Designing an antibody Fv against a Rieske domain protein

The target was a Rieske 2Fe-2S domain-containing protein from a Flavobacteriales bacterium, and the sequence used may be just one domain of it.

Target sequence: MKFVNKIEWVQVYLALEAAERRIPLNGSEEVRIGARSFCMTRTPDGIFALGPKCPHQGFRLAGGKCEDGMLVCPLHRFAFDVKTGKGHGMHLDTFPVEIREDGVYVGVEKTVWEW

Starting Fv: VH: QVQLKESGPGLVAPSQSLSITCTVSGFSLTDYLIHWVRQPPGKGLEWLGIIIPLGFERYDSALMSRLSISKDNSKSQVFLKMNSLQSTDTAMYYCASDYYKGGIRIQYWGQGTLVTVSA VL: DVLMTQTPLSLPVSLGDQASISCRSSQILEDEDGDTDLEWYLQKPGQSPKLLIYKVSNRASGVPDRFSGSGSGTDFTLKISGVEAEDLGVYYCFQSFLLPYTFGGGTQLEIK

In silico complex, binder last:
Amino acid sequence: MKFVNKIEWVQVYLALEAAERRIPLNGSEEVRIGARSFCMTRTPDGIFALGPKCPHQGFRLAGGKCEDGMLVCPLHRFAFDVKTGKGHGMHLDTFPVEIREDGVYVGVEKTVWEW
Amino acid sequence: QVQLKESGPGLVAPSQSLSITCTVSGFSLTDYLIHWVRQPPGKGLEWLGIIIPLGFERYDSALMSRLSISKDNSKSQVFLKMNSLQSTDTAMYYCASDYYKGGIRIQYWGQGTLVTVSA
Amino acid sequence: DVLMTQTPLSLPVSLGDQASISCRSSQILEDEDGDTDLEWYLQKPGQSPKLLIYKVSNRASGVPDRFSGSGSGTDFTLKISGVEAEDLGVYYCFQSFLLPYTFGGGTQLEIK
Repeated sequence: MKFVNKIEWVQVYLALEAAERRIPLNGSEEVRIGARSFCMTRTPDGIFALGPKCPHQGFRLAGGKCEDGMLVCPLHRFAFDVKTGKGHGMHLDTFPVEIREDGVYVGVEKTVWEW
Repeated sequence: QVQLKESGPGLVAPSQSLSITCTVSGFSLTDYLIHWVRQPPGKGLEWLGIIIPLGFERYDSALMSRLSISKDNSKSQVFLKMNSLQSTDTAMYYCASDYYKGGIRIQYWGQGTLVTVSA
Repeated sequence: DVLMTQTPLSLPVSLGDQASISCRSSQILEDEDGDTDLEWYLQKPGQSPKLLIYKVSNRASGVPDRFSGSGSGTDFTLKISGVEAEDLGVYYCFQSFLLPYTFGGGTQLEIK
């Protein structure tokens, strides 16, 4: 018996084209699925998923712009790398994104008990 | 001492544009969020939008195509512009300030300015 | 958008009574950390609104302790114990969790 890590894949858009219509290039939006929220970003390098709240004071990041691959918090201009979540000595959670034939998915790591 | 005061046109013709100036004192616009809220006569409060310290704006979904919020930090002024006015835009217009500290708290409100849209 | 529904629309009371005002949201307002950005405002006749309660249950500075807020998820309540004449006016709930932020329709507190 042991704890194991699994990735739960959550569909956040019905198609890549839907994501591209909703997320402006170098923009962001919040997506909420059940109790989970993600700050979805779009840059020339692709679509990335970040935690919803700035680690500085918890301001919700959606509506911030991306500058040179960095998501800028609307409140105090703290900036976080969309790929790594790092910036200004602080860290945002990041989540893997998969573009599938049937939609855009975000991976959430989940620890489960195997019998 | 935190204060906000709205200054608007009073009477405006339909299809014209509305411009309201909110002049603030006792705090810096680089530190505080400013909300715009309106209230049609005899009706409830309607949130219109917000401008955040770094100049990002967000608007009510139904009004966003007609609204623009901007500010001049050095003059301590926030501006609301609304295009294509209709009689249903007649309301008391408020600006209000919020120092975000872990959450929204719209603590300070101006006295409001009445805007009447009439032919 | 999040719809905020208040009941009742009008609440007649006698001075000294307890008043209870309900606010229901069309979506869960609780975030990942269990925080809920729901406020209550009072607008007295001829005045600008005033903040009473933030984050469901925290009284703003200078607000008497006869005002209390409670609730979670989608259901929220403002209670006033021992209503005084200065409490008369229109009460609004406000969600500041999901943009665009939205007010409830208001509840008129009035003397019977």

Numbering runs sequentially along each chain. The site consisted of loops and neighbouring strands, with a largely nonpolar patch around target Phe59, Pro74 and Leu75 and a positively charged region formed by target Arg32, Lys53 and Arg60. In the starting model, the heavy chain covered the former and the light chain faced the latter. Nothing here was measured: every structure was predicted, and every effect on binding was computed from the modelled interface.

1. The first candidate carried heavy-chain Y100G, in CDR-H3. Tyr100 lay against target Phe59 and Leu75 and hydrogen-bonded to the backbone of target Gly58. The candidate ranked worse than the starting design and could not be placed reliably on the target. Glycine probably left the nonpolar patch uncovered and may have loosened the loop.

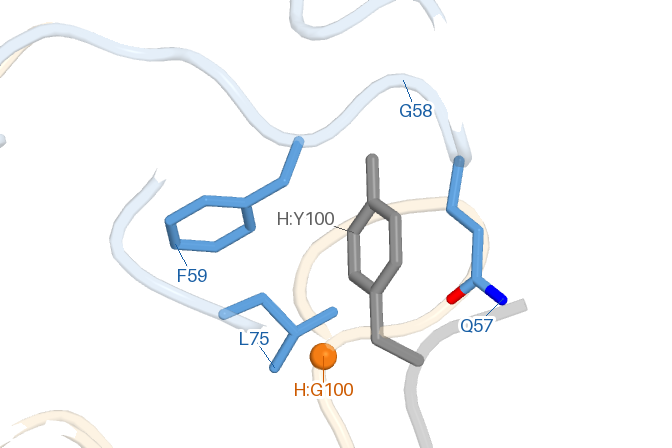
Heavy-chain Y100G near target Gly58, Phe59 and Leu75, with the old side chain gray, the new one orange and target residues blue. Throughout, dashed lines are the polar contacts of just the one model drawn; only those that persist from model to model count as bonds in the text.

2. Heavy-chain L33F + light-chain D33L came next. The leucine touched target Phe59, and the aspartate formed a salt bridge with target Lys53. This pair ranked worse, with no dependable binding geometry. Crowding by the ring or loss of the charge pair could have been responsible.

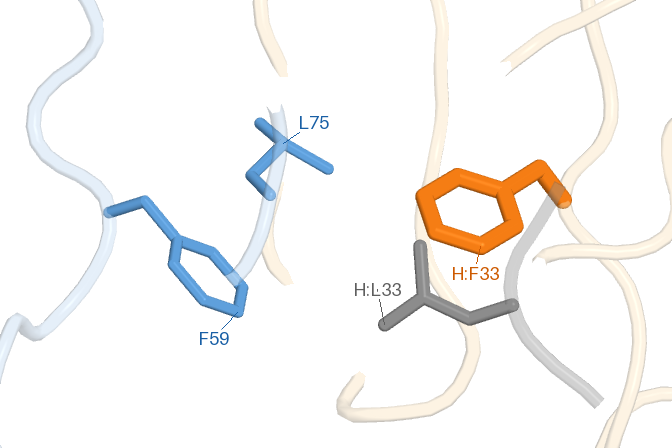
Heavy-chain L33F beside target Phe59 and Leu75.

3. Heavy-chain P53F replaced a CDR-H2 proline that rested on target Leu75. The ranking fell, and the model settled on no convincing complex. Proline restricts the backbone, so the edit may have altered the loop's shape as well as adding bulk.

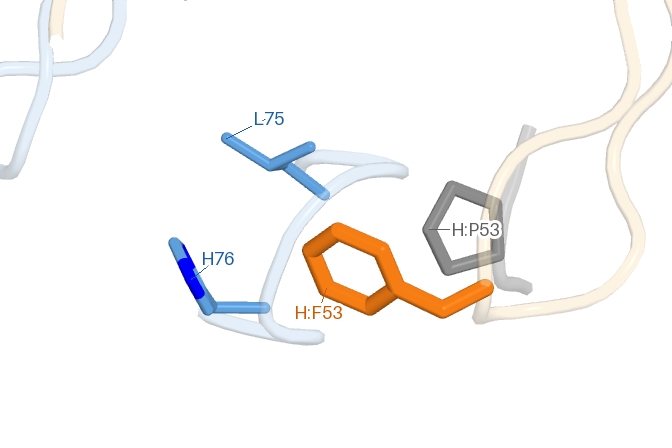
Heavy-chain P53F near target Leu75 and His76.

4. In heavy-chain F56V + light-chain F97D, two aromatic rings were exchanged. Phe56 contacted target Lys65 and Pro74, while Phe97 lay against target Arg32 and Arg60. The result ranked worse, and its placement was uncertain. Aspartate might seem a natural partner for arginines, but any gain apparently failed to offset the combined loss of ring surface.

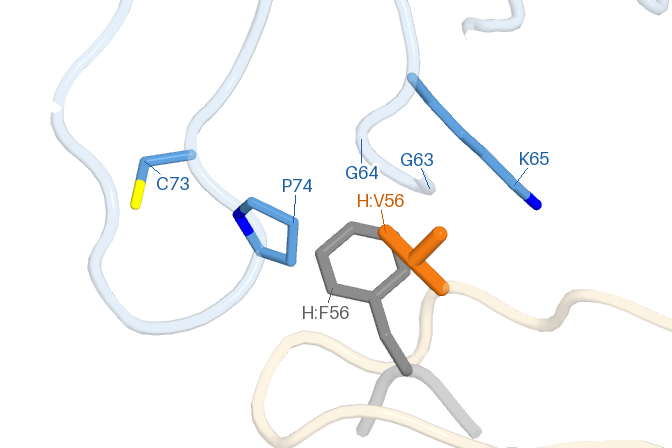
Heavy-chain F56V near target Gly63, Lys65 and Pro74.

5. This candidate combined heavy-chain L33T + R58I with light-chain D35N + F97K. Leu33 touched target Phe59, Arg58 hydrogen-bonded to the backbone of target Gly63, Asp35 grazed target Lys53, and Phe97 met target Arg32 and Arg60. It ranked worse and yielded no trustworthy complex. Lysine beside the arginines was a plausible source of repulsion, though no edit could be singled out.

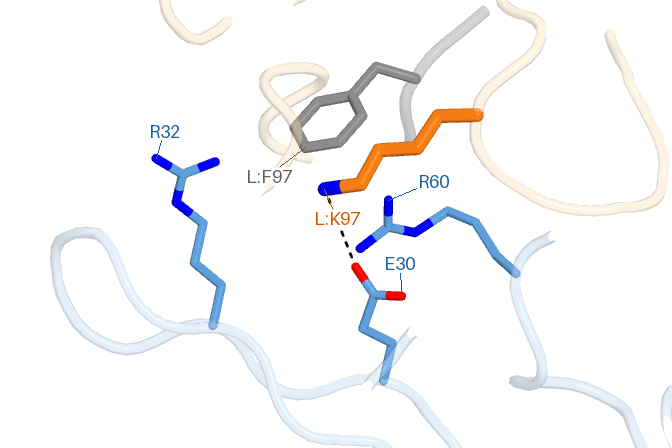
Light-chain F97K near target Glu30, Arg32 and Arg60.

6. Heavy-chain L33F + L54K + F56W was paired with light-chain E30L. Leu33 contacted target Phe59, Leu54 lay along target Pro74 to Arg77, and Phe56 met target Lys65 and Pro74. The backbone of light-chain Glu30 hydrogen-bonded to target Arg32. The combination ranked worse, leaving the Fv's position unresolved. The larger rings may have crowded the patch, or the lysine may have been repelled by target Arg77.

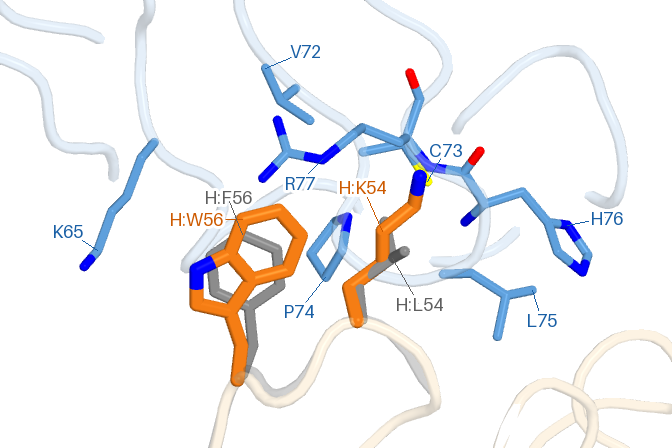
Heavy-chain L54K + F56W, overlaid on the working design's pose, near target Lys65 and Pro74 to Arg77.

7. Heavy-chain L33Y + G102S altered the leucine against target Phe59 and a glycine that brushed target Gln57. A worse ranking followed, again without a reliable complex. Every candidate replacing Leu33 had fared poorly, suggesting a snug fit there, but each had also carried other edits.

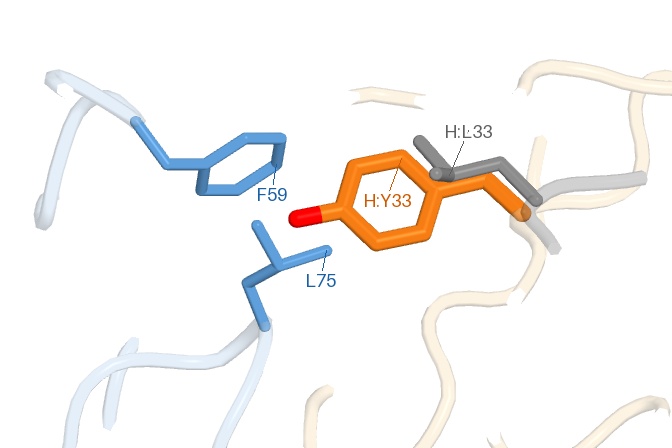
Heavy-chain L33Y, overlaid on the working design's pose, beside target Phe59 and Leu75.

8. Heavy-chain I52A + L54Y + K101D was joined by light-chain F97Y. Ile52 touched target Phe59, Pro74 and Leu75, and Leu54 spanned target Pro74 to Arg77. Lys101 had no consistent partner, while Phe97 lay against target Arg32 and Arg60. This candidate ranked far better and became the working design, with all four edits kept. Tyr54 rested on target His76 and Arg77, and Tyr97 hydrogen-bonded to target Arg32 and Arg60. Ala52 only grazed target Pro74, as Asp101 did target Gln57. Heavy-chain Phe56 traded target Lys65 for Gly63, from which heavy-chain Arg58 withdrew. Tyrosine offers both a flat ring and a hydroxyl, which probably suited these basic surroundings, and the charge reversal may have helped too. The credit belonged to the set as a whole.

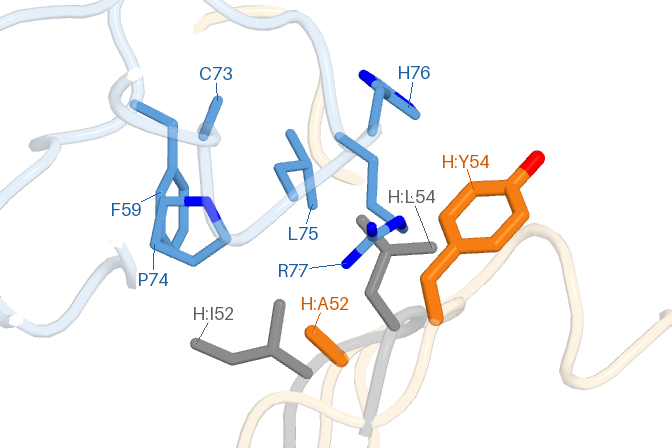
Heavy-chain I52A + L54Y near target Phe59 and Pro74 to Arg77.

9. Heavy-chain R58K + Y100S was tested with light-chain L98W + Y101R. Arg58 now only skimmed target Ala62 and Gly63, while Tyr100 covered target Gln57, Phe59 and Leu75. Leu98 contacted target Glu30, and Tyr101 lightly touched target Phe59. The candidate ranked far worse than the working design, and no credible complex emerged. Losing the Tyr100 ring was a likely contributor, given candidate 1, although the other edits could have added to the fall.

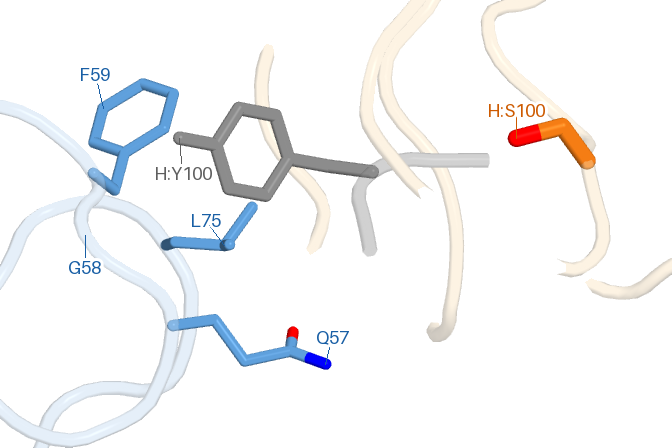
Heavy-chain Y100S, overlaid on the working design's pose, near target Gln57, Phe59 and Leu75.

10. Light-chain D33Y replaced an aspartate salt-bridged to target Lys53. The ranking was essentially unchanged, and the edit was not kept. Tyr33 lay on target Pro52 and Lys53, hydrogen-bonded to target Asp93, and made a backbone hydrogen bond with Lys53. Light-chain Asp31 also lost its salt bridge to that lysine, while backbone hydrogen bonds appeared elsewhere. The new contacts seemed to offset the lost charge pairing.

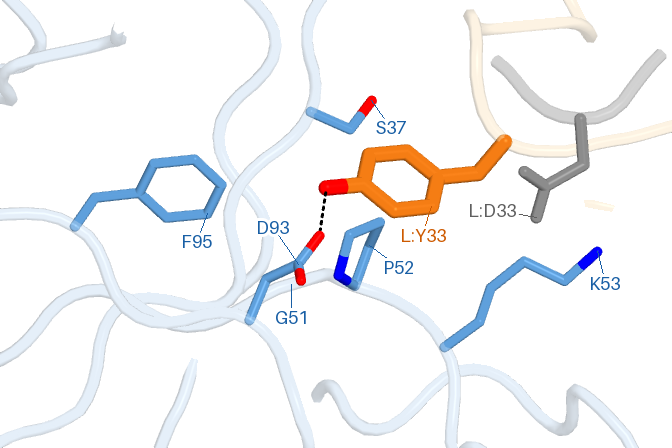
Light-chain D33Y near target Pro52, Lys53 and Asp93.

11. Heavy-chain I34V + light-chain I28D changed one isoleucine with no consistent target contact and another that leaned on target Arg32. The pair ranked better, and both edits entered the working design. Val34 remained out of steady contact. Asp28 still lay against target Arg32, adding a salt bridge and a backbone hydrogen bond. Charge complementarity was the likelier explanation, but an indirect effect of the valine could not be excluded.

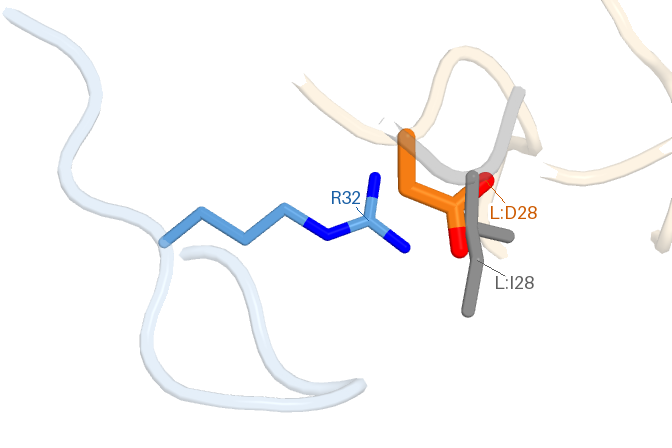
Light-chain I28D beside target Arg32.

12. Heavy-chain R58F replaced an arginine that, in the current model, again touched target Gly63 and hydrogen-bonded to its backbone. This single edit ranked better and was carried forward. Phe58 lay on Gly63 without the hydrogen bond, and heavy-chain Tyr100 lost its bond to target Gly58. Glycine leaves the backbone exposed, so a flat ring may have fitted there better than a flexible, charged side chain.

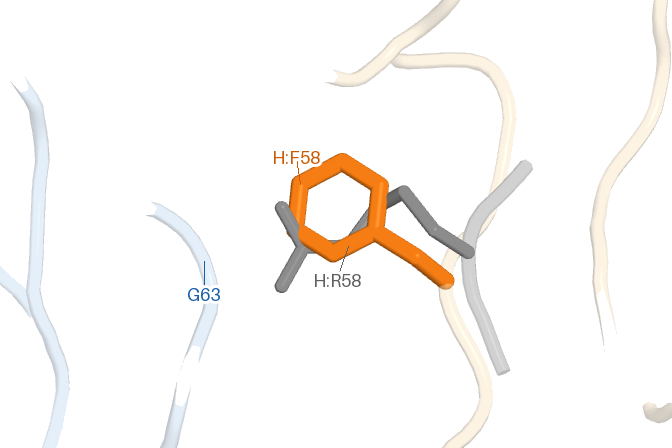
Heavy-chain R58F beside target Gly63.

13. Heavy-chain F58I + light-chain E30D changed the ring on target Gly63 and the glutamate whose backbone bonded to target Arg32. The candidate ranked worse. Asp30 preserved that bond, but Ile58 scarcely reached target Gly63. Heavy-chain Phe56 slid from Gly63 to target Gly64 and Lys65, and heavy-chain Ala52 met target Leu75. Poorer coverage of Gly63 was the probable cause, suggesting that shape mattered beyond hydrophobicity, though the shorter acid may have contributed.

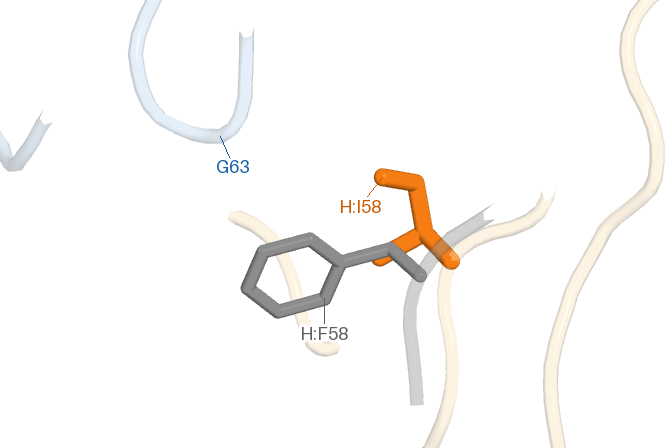
Heavy-chain F58I beside target Gly63.

14. Light-chain D33P replaced the aspartate paired with target Lys53. It ranked worse. Pro33 made no lasting target contact, and its neighbours swapped partners: light-chain Asp31 paired with target Arg60, while light-chain Glu32 left target Pro52 and Arg60 for Lys53. Light-chain Asp28 lost its backbone bond to target Arg32. Unlike tyrosine, proline supplied no replacement contacts, and it probably distorted CDR-L1.

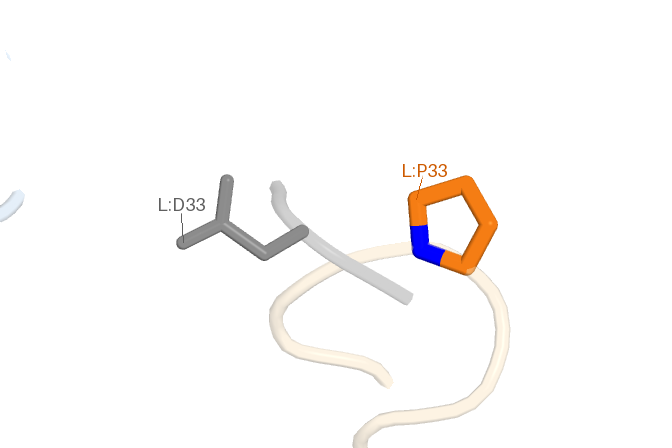
Light-chain D33P, with the earlier binder overlaid on the new pose and no target residue close enough to draw.

The best design overall was candidate 12, which ranked far better than the start and had a confidently predicted interface. It carried heavy-chain I34V + I52A + L54Y + R58F + K101D and light-chain I28D + F97Y.

Final Fv: VH: QVQLKESGPGLVAPSQSLSITCTVSGFSLTDYLVHWVRQPPGKGLEWLGIIAPYGFEFYDSALMSRLSISKDNSKSQVFLKMNSLQSTDTAMYYCASDYYDGGIRIQYWGQGTLVTVSA VL: DVLMTQTPLSLPVSLGDQASISCRSSQDLEDEDGDTDLEWYLQKPGQSPKLLIYKVSNRASGVPDRFSGSGSGTDFTLKISGVEAEDLGVYYCFQSYLLPYTFGGGTQLEIK

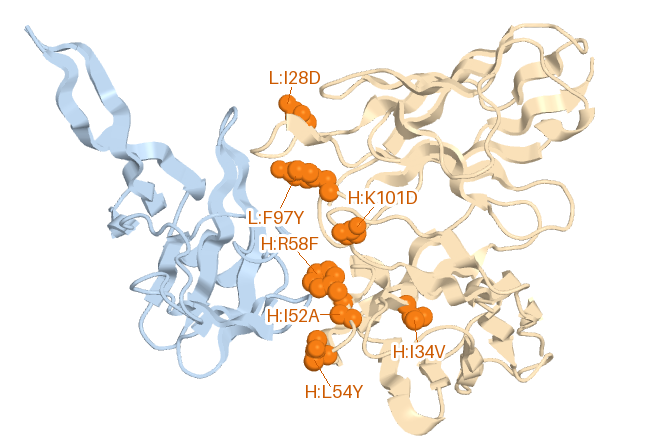
The final complex, with the target pale blue, the binder pale orange and side chains that differ from the start shown as orange spheres.

On the heavy chain, the predictions favored aromatic coverage: Tyr100 over target Gln57, Phe59 and Leu75, Tyr54 against target His76 and Arg77, Phe56 on target Gly63 and Pro74, and Phe58 on target Gly63. Support was most direct at positions 100 and 58, which were edited alone. The best design also retained heavy-chain Leu33 and Pro53, and had a small residue at position 52.

On the light chain, the predictions favored an acidic CDR-L1, with Asp28 facing target Arg32, Asp31 and Asp33 facing target Lys53, and Glu32 facing target Arg60, although tyrosine served about equally at position 33. Light-chain Tyr97 supplied a ring and a hydroxyl for the target's arginines.

The predictions argued against stripping the ring from heavy-chain position 100, putting phenylalanine at heavy-chain position 53, and putting proline at light-chain position 33. More tentatively, since these edits came in combinations, they disfavored replacing heavy-chain Leu33, branched side chains at heavy-chain positions 56 and 58, either charge at light-chain position 97, and added positive charge near the target's basic residues.